A nanobody against the ribosomal silencing factor RsfS

The target is RsfS from Clostridia, a protein that keeps ribosomal subunits from joining. Its site combines a face of beta strands with neighboring helices and loops.

Target sequence: MNAQETARYICEALLERKGKEIDVLHVEHLTSLTEYFVICTATSTTQVKALADSVEYHLKYDHDITPHHIEGFESSTWILLDYGSVLVHVFVPEARKFYNLENLWKDGTPISLKELGVQDEEVQ

Starting nanobody: QVQLVESGGGSVQAGGSLRLSCAASGYLSDSYIVGWFRQAPGKEREGVAALHVADGGTYYADSVKGRFTVSLDNAKNTVYLQMNSLKPEDTALYYCAALDYLLLGSGGGDIFQYWGQGTQVTVSA

Folding the sequences together gives this model.
Amino acid sequence: MNAQETARYICEALLERKGKEIDVLHVEHLTSLTEYFVICTATSTTQVKALADSVEYHLKYDHDITPHHIEGFESSTWILLDYGSVLVHVFVPEARKFYNLENLWKDGTPISLKELGVQDEEVQ
Amino acid sequence: QVQLVESGGGSVQAGGSLRLSCAASGYLSDSYIVGWFRQAPGKEREGVAALHVADGGTYYADSVKGRFTVSLDNAKNTVYLQMNSLKPEDTALYYCAALDYLLLGSGGGDIFQYWGQGTQVTVSA
Repeated sequence: MNAQETARYICEALLERKGKEIDVLHVEHLTSLTEYFVICTATSTTQVKALADSVEYHLKYDHDITPHHIEGFESSTWILLDYGSVLVHVFVPEARKFYNLENLWKDGTPISLKELGVQDEEVQ
Repeated sequence: QVQLVESGGGSVQAGGSLRLSCAASGYLSDSYIVGWFRQAPGKEREGVAALHVADGGTYYADSVKGRFTVSLDNAKNTVYLQMNSLKPEDTALYYCAALDYLLLGSGGGDIFQYWGQGTQVTVSA
């Protein structure tokens, strides 16, 4: 329900499946269309799919949260999960570098995984 | 609002070349990414190449890397796909599409918001 809690659950699901370079941006001051971006790197298109499946599964079964839309680009080199107030992007490394959404949203406010309340060794 | 029109499709023998054009009717600001997609009969549409308008950066599917080149002519407001060393596997309906990252997160749509009607490319053995 709360956008920040939704972002936390997403990050937890990504970490469970070994998502890398997880960045969270608060963007509400830049656009009225969403509050948070969650951006994650996978090592392969297989892992992109696995990460997206993990997010969808855990949000649905653990929290009763379903996405509005899931969209993919070129055999899962990039998957977008649209939870409304949170947009989730999972990329292979070359696609993340090319689309460079972090640079396009560079004025967003970074939110650490610790600040979201994610508890594992990567945030310590 | 952007409208996209593809042209340059046709028939060619394997090893040949074609150049596709995607003429845009609206302004492609620096917030745009333009992609080329293709769809063969009975298959899912797949991304082929993309270009970032702001800096000219490019991205290619592994299946076309080294053979296809995407480029932008700002004066003509046109994105090109130069296709070299064509193979029968490249036979498909080719679309250009545009993504305005300022519209990303508006909900309820494809990643790319604007699509052309497509142009056919046929590569014979």

Numbering runs sequentially along each chain, without an antibody scheme. All structures and binding effects are computed estimates, untested by experiment.

At the start, binder I33, A50, H52 and Y59 gather around target F98. In CDR3, binder L99 and I111 meet target W78, Y101 meets target L104 and W105, and F112 meets target F73. Each candidate makes replacements in the baseline, the best binder so far.

L51E+H52S+G105H+G108P is less likely to bind, by the model. Binder H52 rests on target F98, while the other original residues only graze the target. The candidate has no reliable pose, and the loss cannot be assigned to one replacement.

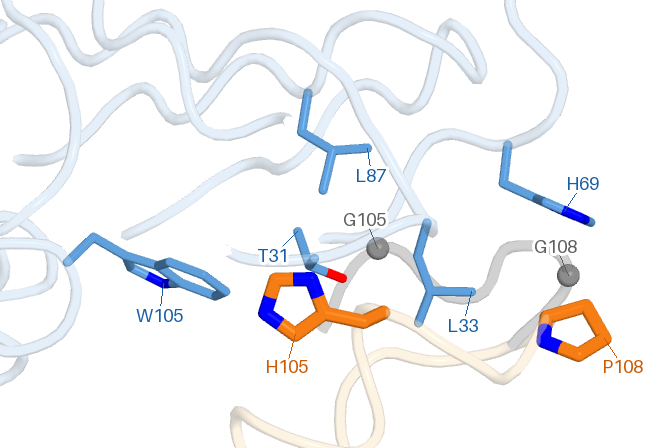
G105H and G108P near target L33, H69 and L87, with old side chains gray, new ones orange and target residues blue. Only one of the repeated predictions is pictured each time, with dashes for its possible hydrogen bonds; the description keeps to bonds found in a majority of the models.

G105Y leaves the predicted chance of binding about the same. Where the CDR3 glycine brushes target L87, tyrosine lies against target H69. The pose shifts, adding a salt bridge from binder D62 to target K97 but taking binder F37 and F112 off target F73. Gains and losses seem to cancel, and the baseline stays.

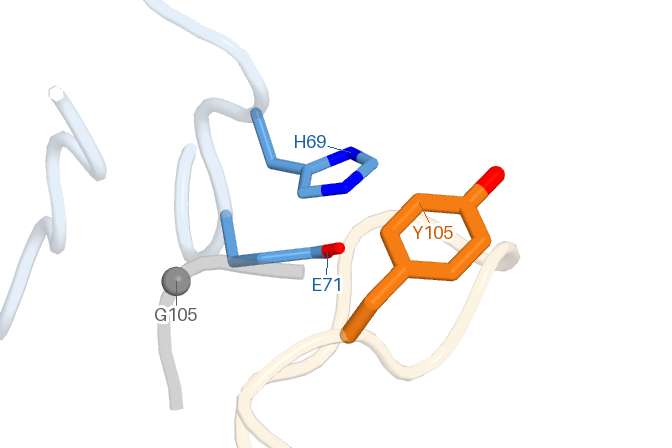
G105Y with target H69 and E71.

S106R makes binding more likely in the model and becomes the baseline. Serine at this CDR3 position hardly reaches target L33, whereas arginine packs against it. No salt bridge appears, so the benefit may come from the long aliphatic stem covering the leucine.

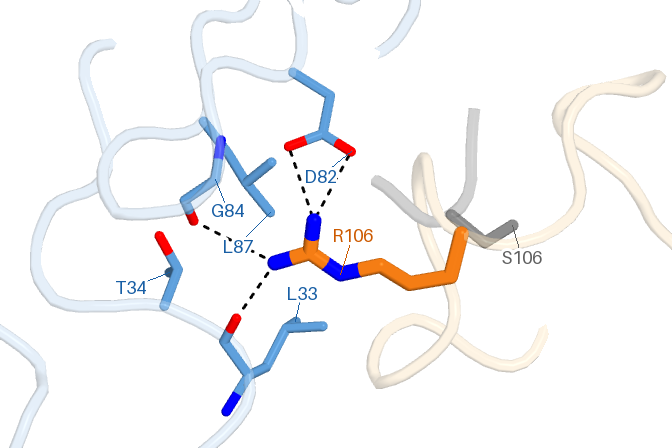
S106R beside target L33, T34 and D82.

With H52R, the model finds binding about as likely as before. In the current baseline, this CDR2 histidine hydrogen-bonds to the target's Y99 backbone and touches N100. Arginine instead bonds to the F98 backbone and lies against that residue. As the pose shifts, binder I33 gains target F98 and Y99, and binder Y59 trades target N100 for E94, but binder F112 loses target Y99. This looks like an even exchange and is not kept.

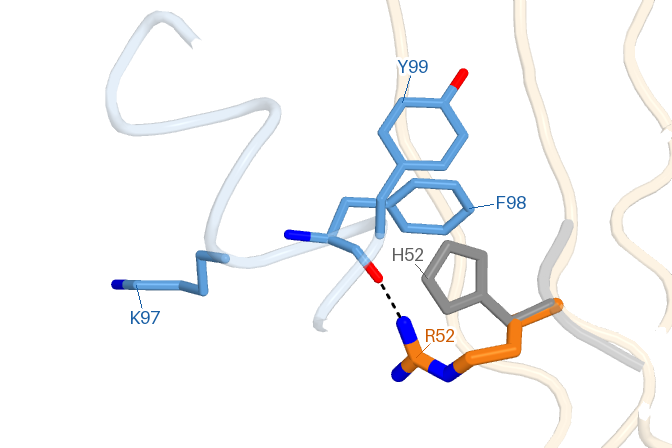
H52R with target K97, F98 and Y99.

L104A+G105H+G108K+I111Y is far less likely to bind, by the model. Binder L104 normally covers target L80, while I111 sits on target E71, F73 and W78 and makes a backbone hydrogen bond to E71. Shrinking one aliphatic residue and enlarging the other may spoil the fit, but two glycines change too, and no dependable pose remains to inspect.

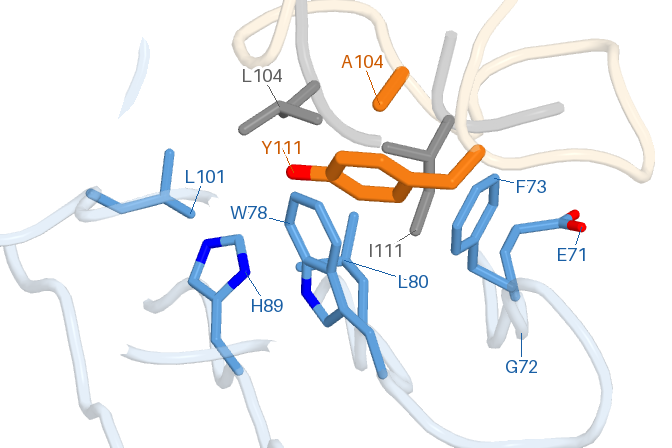
I111Y and L104A among target E71, F73, W78 and L80.

The predicted likelihood of binding falls sharply with S31T+H52Q+R106T. Binder S31, in CDR1, has no consistent contact to lose, but H52 reaches target Y99 and N100, and R106 covers target L33. Shortening the arginine plausibly contributes, though the model cannot place this candidate with confidence.

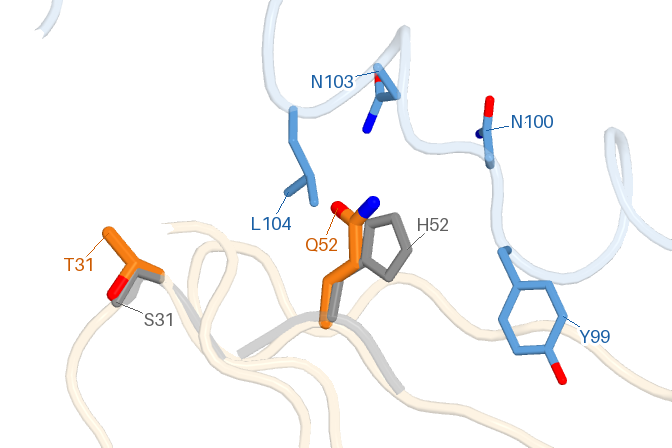
H52Q and S31T near target Y99, N100 and N103.

Y101D+L102D+D110N+F112A also comes out much less likely to bind. Binder D110 sits close to target E71, so asparagine could relieve a repulsion. However, the candidate removes Y101 from target L104 and W105 and F112 from target F73 and Y99, and puts carboxylates near a greasy surface. That may be why no convincing pose forms.

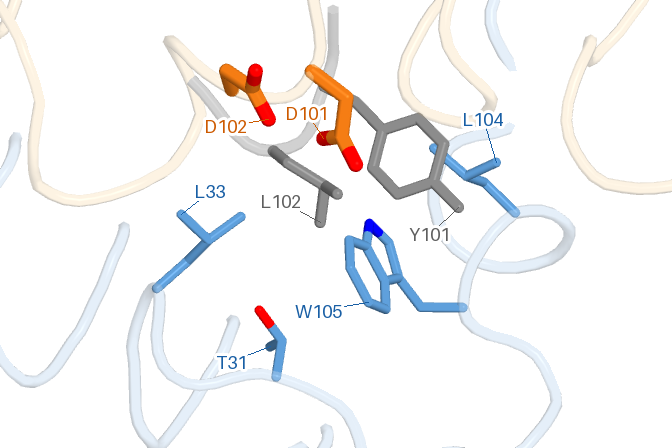
Y101D and L102D near target L33, L104 and W105.

Y101L alone lowers the modeled chance of binding. Leucine keeps the position hydrophobic but offers less surface than the ring lying on target L104 and W105. That may matter in this baseline, although the pose is too uncertain to tell.

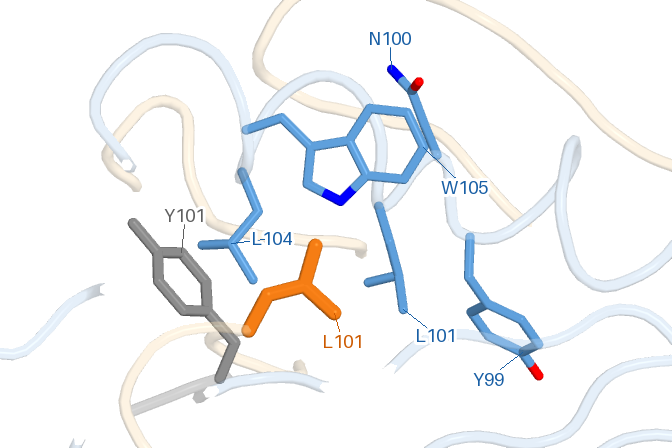
Y101L with target L101, L104 and W105.

For F112Y, binding is predicted to be far less likely. The phenylalanine sits against target F73 and Y99, and tyrosine adds only a hydroxyl, yet the model finds no trustworthy pose. The contacts do not explain so large an effect.

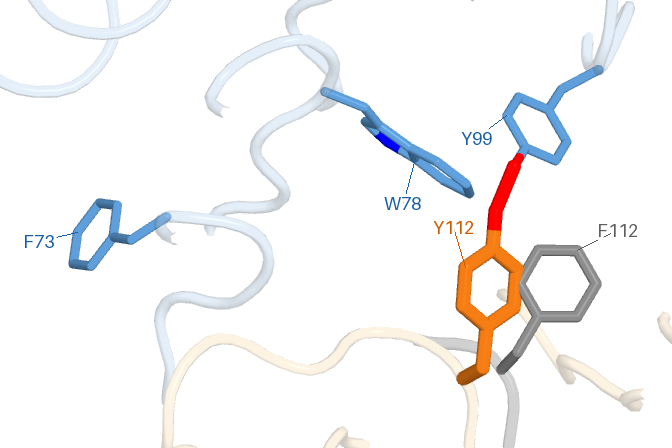
F112Y with target F73, W78 and Y99.

L99G+Y101F+G105P+I111V leaves the binder much less likely to bind in the model, again without a clear pose. Binder L99 and I111 both cover target W78, and both shrink. Lost packing is a reasonable guess, but proline could also distort CDR3, and Y101 loses its hydroxyl.

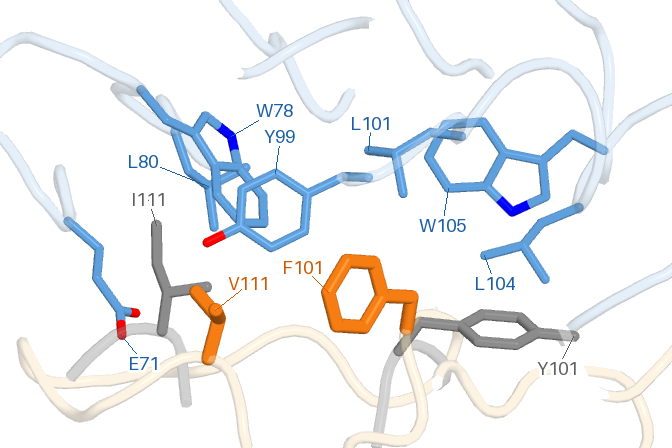
Y101F and I111V near target W78, L80, L104 and W105.

H52R+Y101L+F112Y is more likely to bind, by the model, and becomes the baseline, although separately these replacements are neutral, unfavorable and very unfavorable. The pose shifts much as with H52R alone, with binder R52 bonding to the target's F98 backbone. Binder L101 keeps target L104 but gives up W105. Binder Y112 retains target F73 and hydrogen-bonds to target Y99. Perhaps the shifted pose gives that hydroxyl a partner and suits the smaller leucine; the credit belongs to the combination.

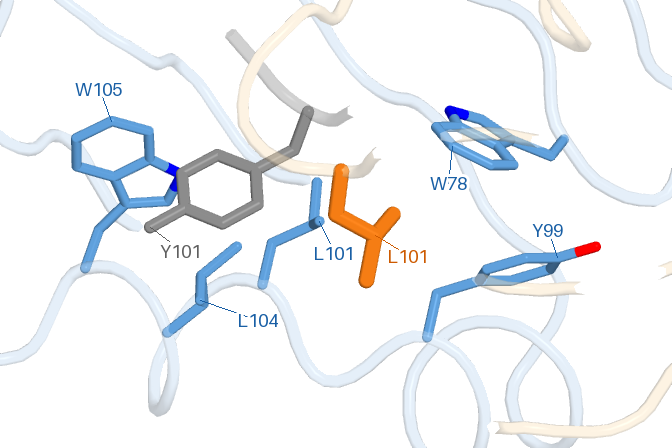
Y101L among target W78, Y99, L101, L104 and W105.

D110P makes no real difference to predicted binding and is not carried forward. Aspartate and proline both just skim target E71, suggesting that this CDR3 side chain contributes little here.

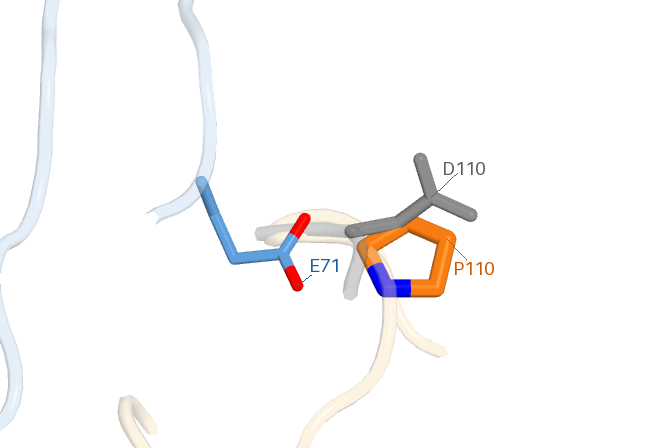
D110P beside target E71.

The model rates L51F+L103E+L104I+D110R more likely to bind, making it the baseline. Binder positions 51, 103 and 110 remain in only glancing contact with target F98, L33 and E71, respectively. Binder I104 keeps the leucine's packing on target W78 and L101 but loses L80, while R106 gains a hydrogen bond to target S32. That bond may help, as may a positive charge near E71, but no replacement is isolated.

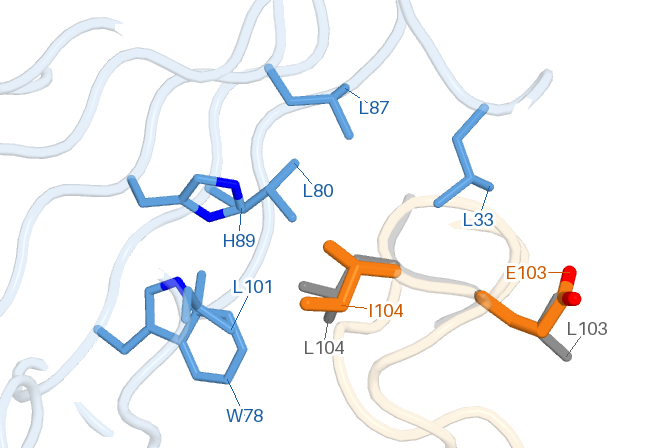
L104I and L103E near target L33, W78, L80 and L101.

G105R+R106W+I111E is far less likely to bind, by the model. Binder R105 gains much over glycine, including a salt bridge to target D82 and hydrogen bonds to the target backbone at L33 and G84. But W106 loses the arginine's hold on target S32 and L33, and E111 gives up the backbone bond to target E71 and the packing on E71, G72, W78 and L80, meeting only F73. A carboxylate probably suits that hydrophobic patch beside a glutamate poorly, and the new polar contacts do not rescue the candidate.

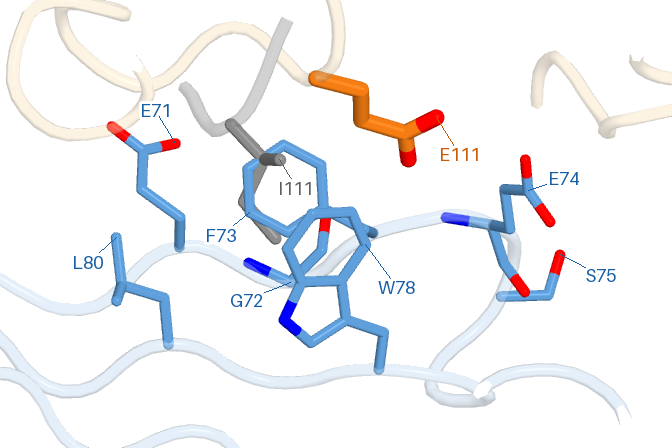
I111E among target E71, F73, W78 and L80.

R52T reduces the modeled likelihood of binding and is not kept. Threonine scarcely reaches target F98, losing both the arginine's packing and its hydrogen bond to the backbone. Binder I104 picks up target H89 and G109 bonds to target E71, apparently too little to compensate.

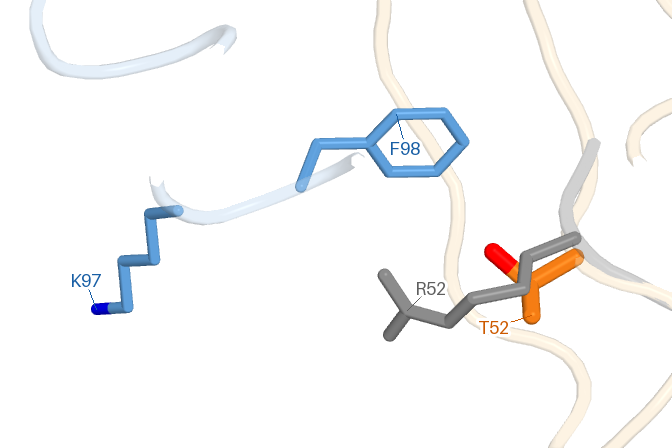
R52T with target K97 and F98.

The best design carries L51F+H52R+Y101L+L103E+L104I+S106R+D110R+F112Y. By the model, it is far more likely to bind than the start, and its interface is confidently predicted.

Final nanobody: QVQLVESGGGSVQAGGSLRLSCAASGYLSDSYIVGWFRQAPGKEREGVAAFRVADGGTYYADSVKGRFTVSLDNAKNTVYLQMNSLKPEDTALYYCAALDLLEIGRGGGRIYQYWGQGTQVTVSA

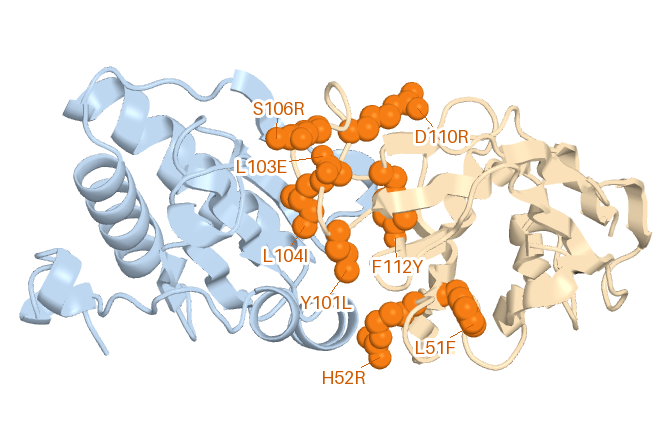
The final complex, with the target pale blue, the binder pale orange and side chains that differ from the start as orange spheres.

For this target, the predictions favor covering an aromatic and aliphatic surface, with hydrogen bonds at its edges. Binder I33, A50, R52 and Y59 surround target F98, with position 52 needing enough reach to bond to the backbone. Aliphatic binder residues L99, I104 and I111 cover target W78, while binder L101 and L102 meet target L104 and, through L102, W105. Arginine at binder 106 spans target S32 and L33. Tyrosine at binder 112 bonds to target Y99, but is favored only together with R52 and L101.

The predictions argue against shortening R52, or adopting leucine at 101 or tyrosine at 112 alone. More tentatively, since the evidence comes from combined replacements, they disfavor replacing R106 or I111, stripping hydrophobic side chains from CDR3, and placing acids on the hydrophobic patches.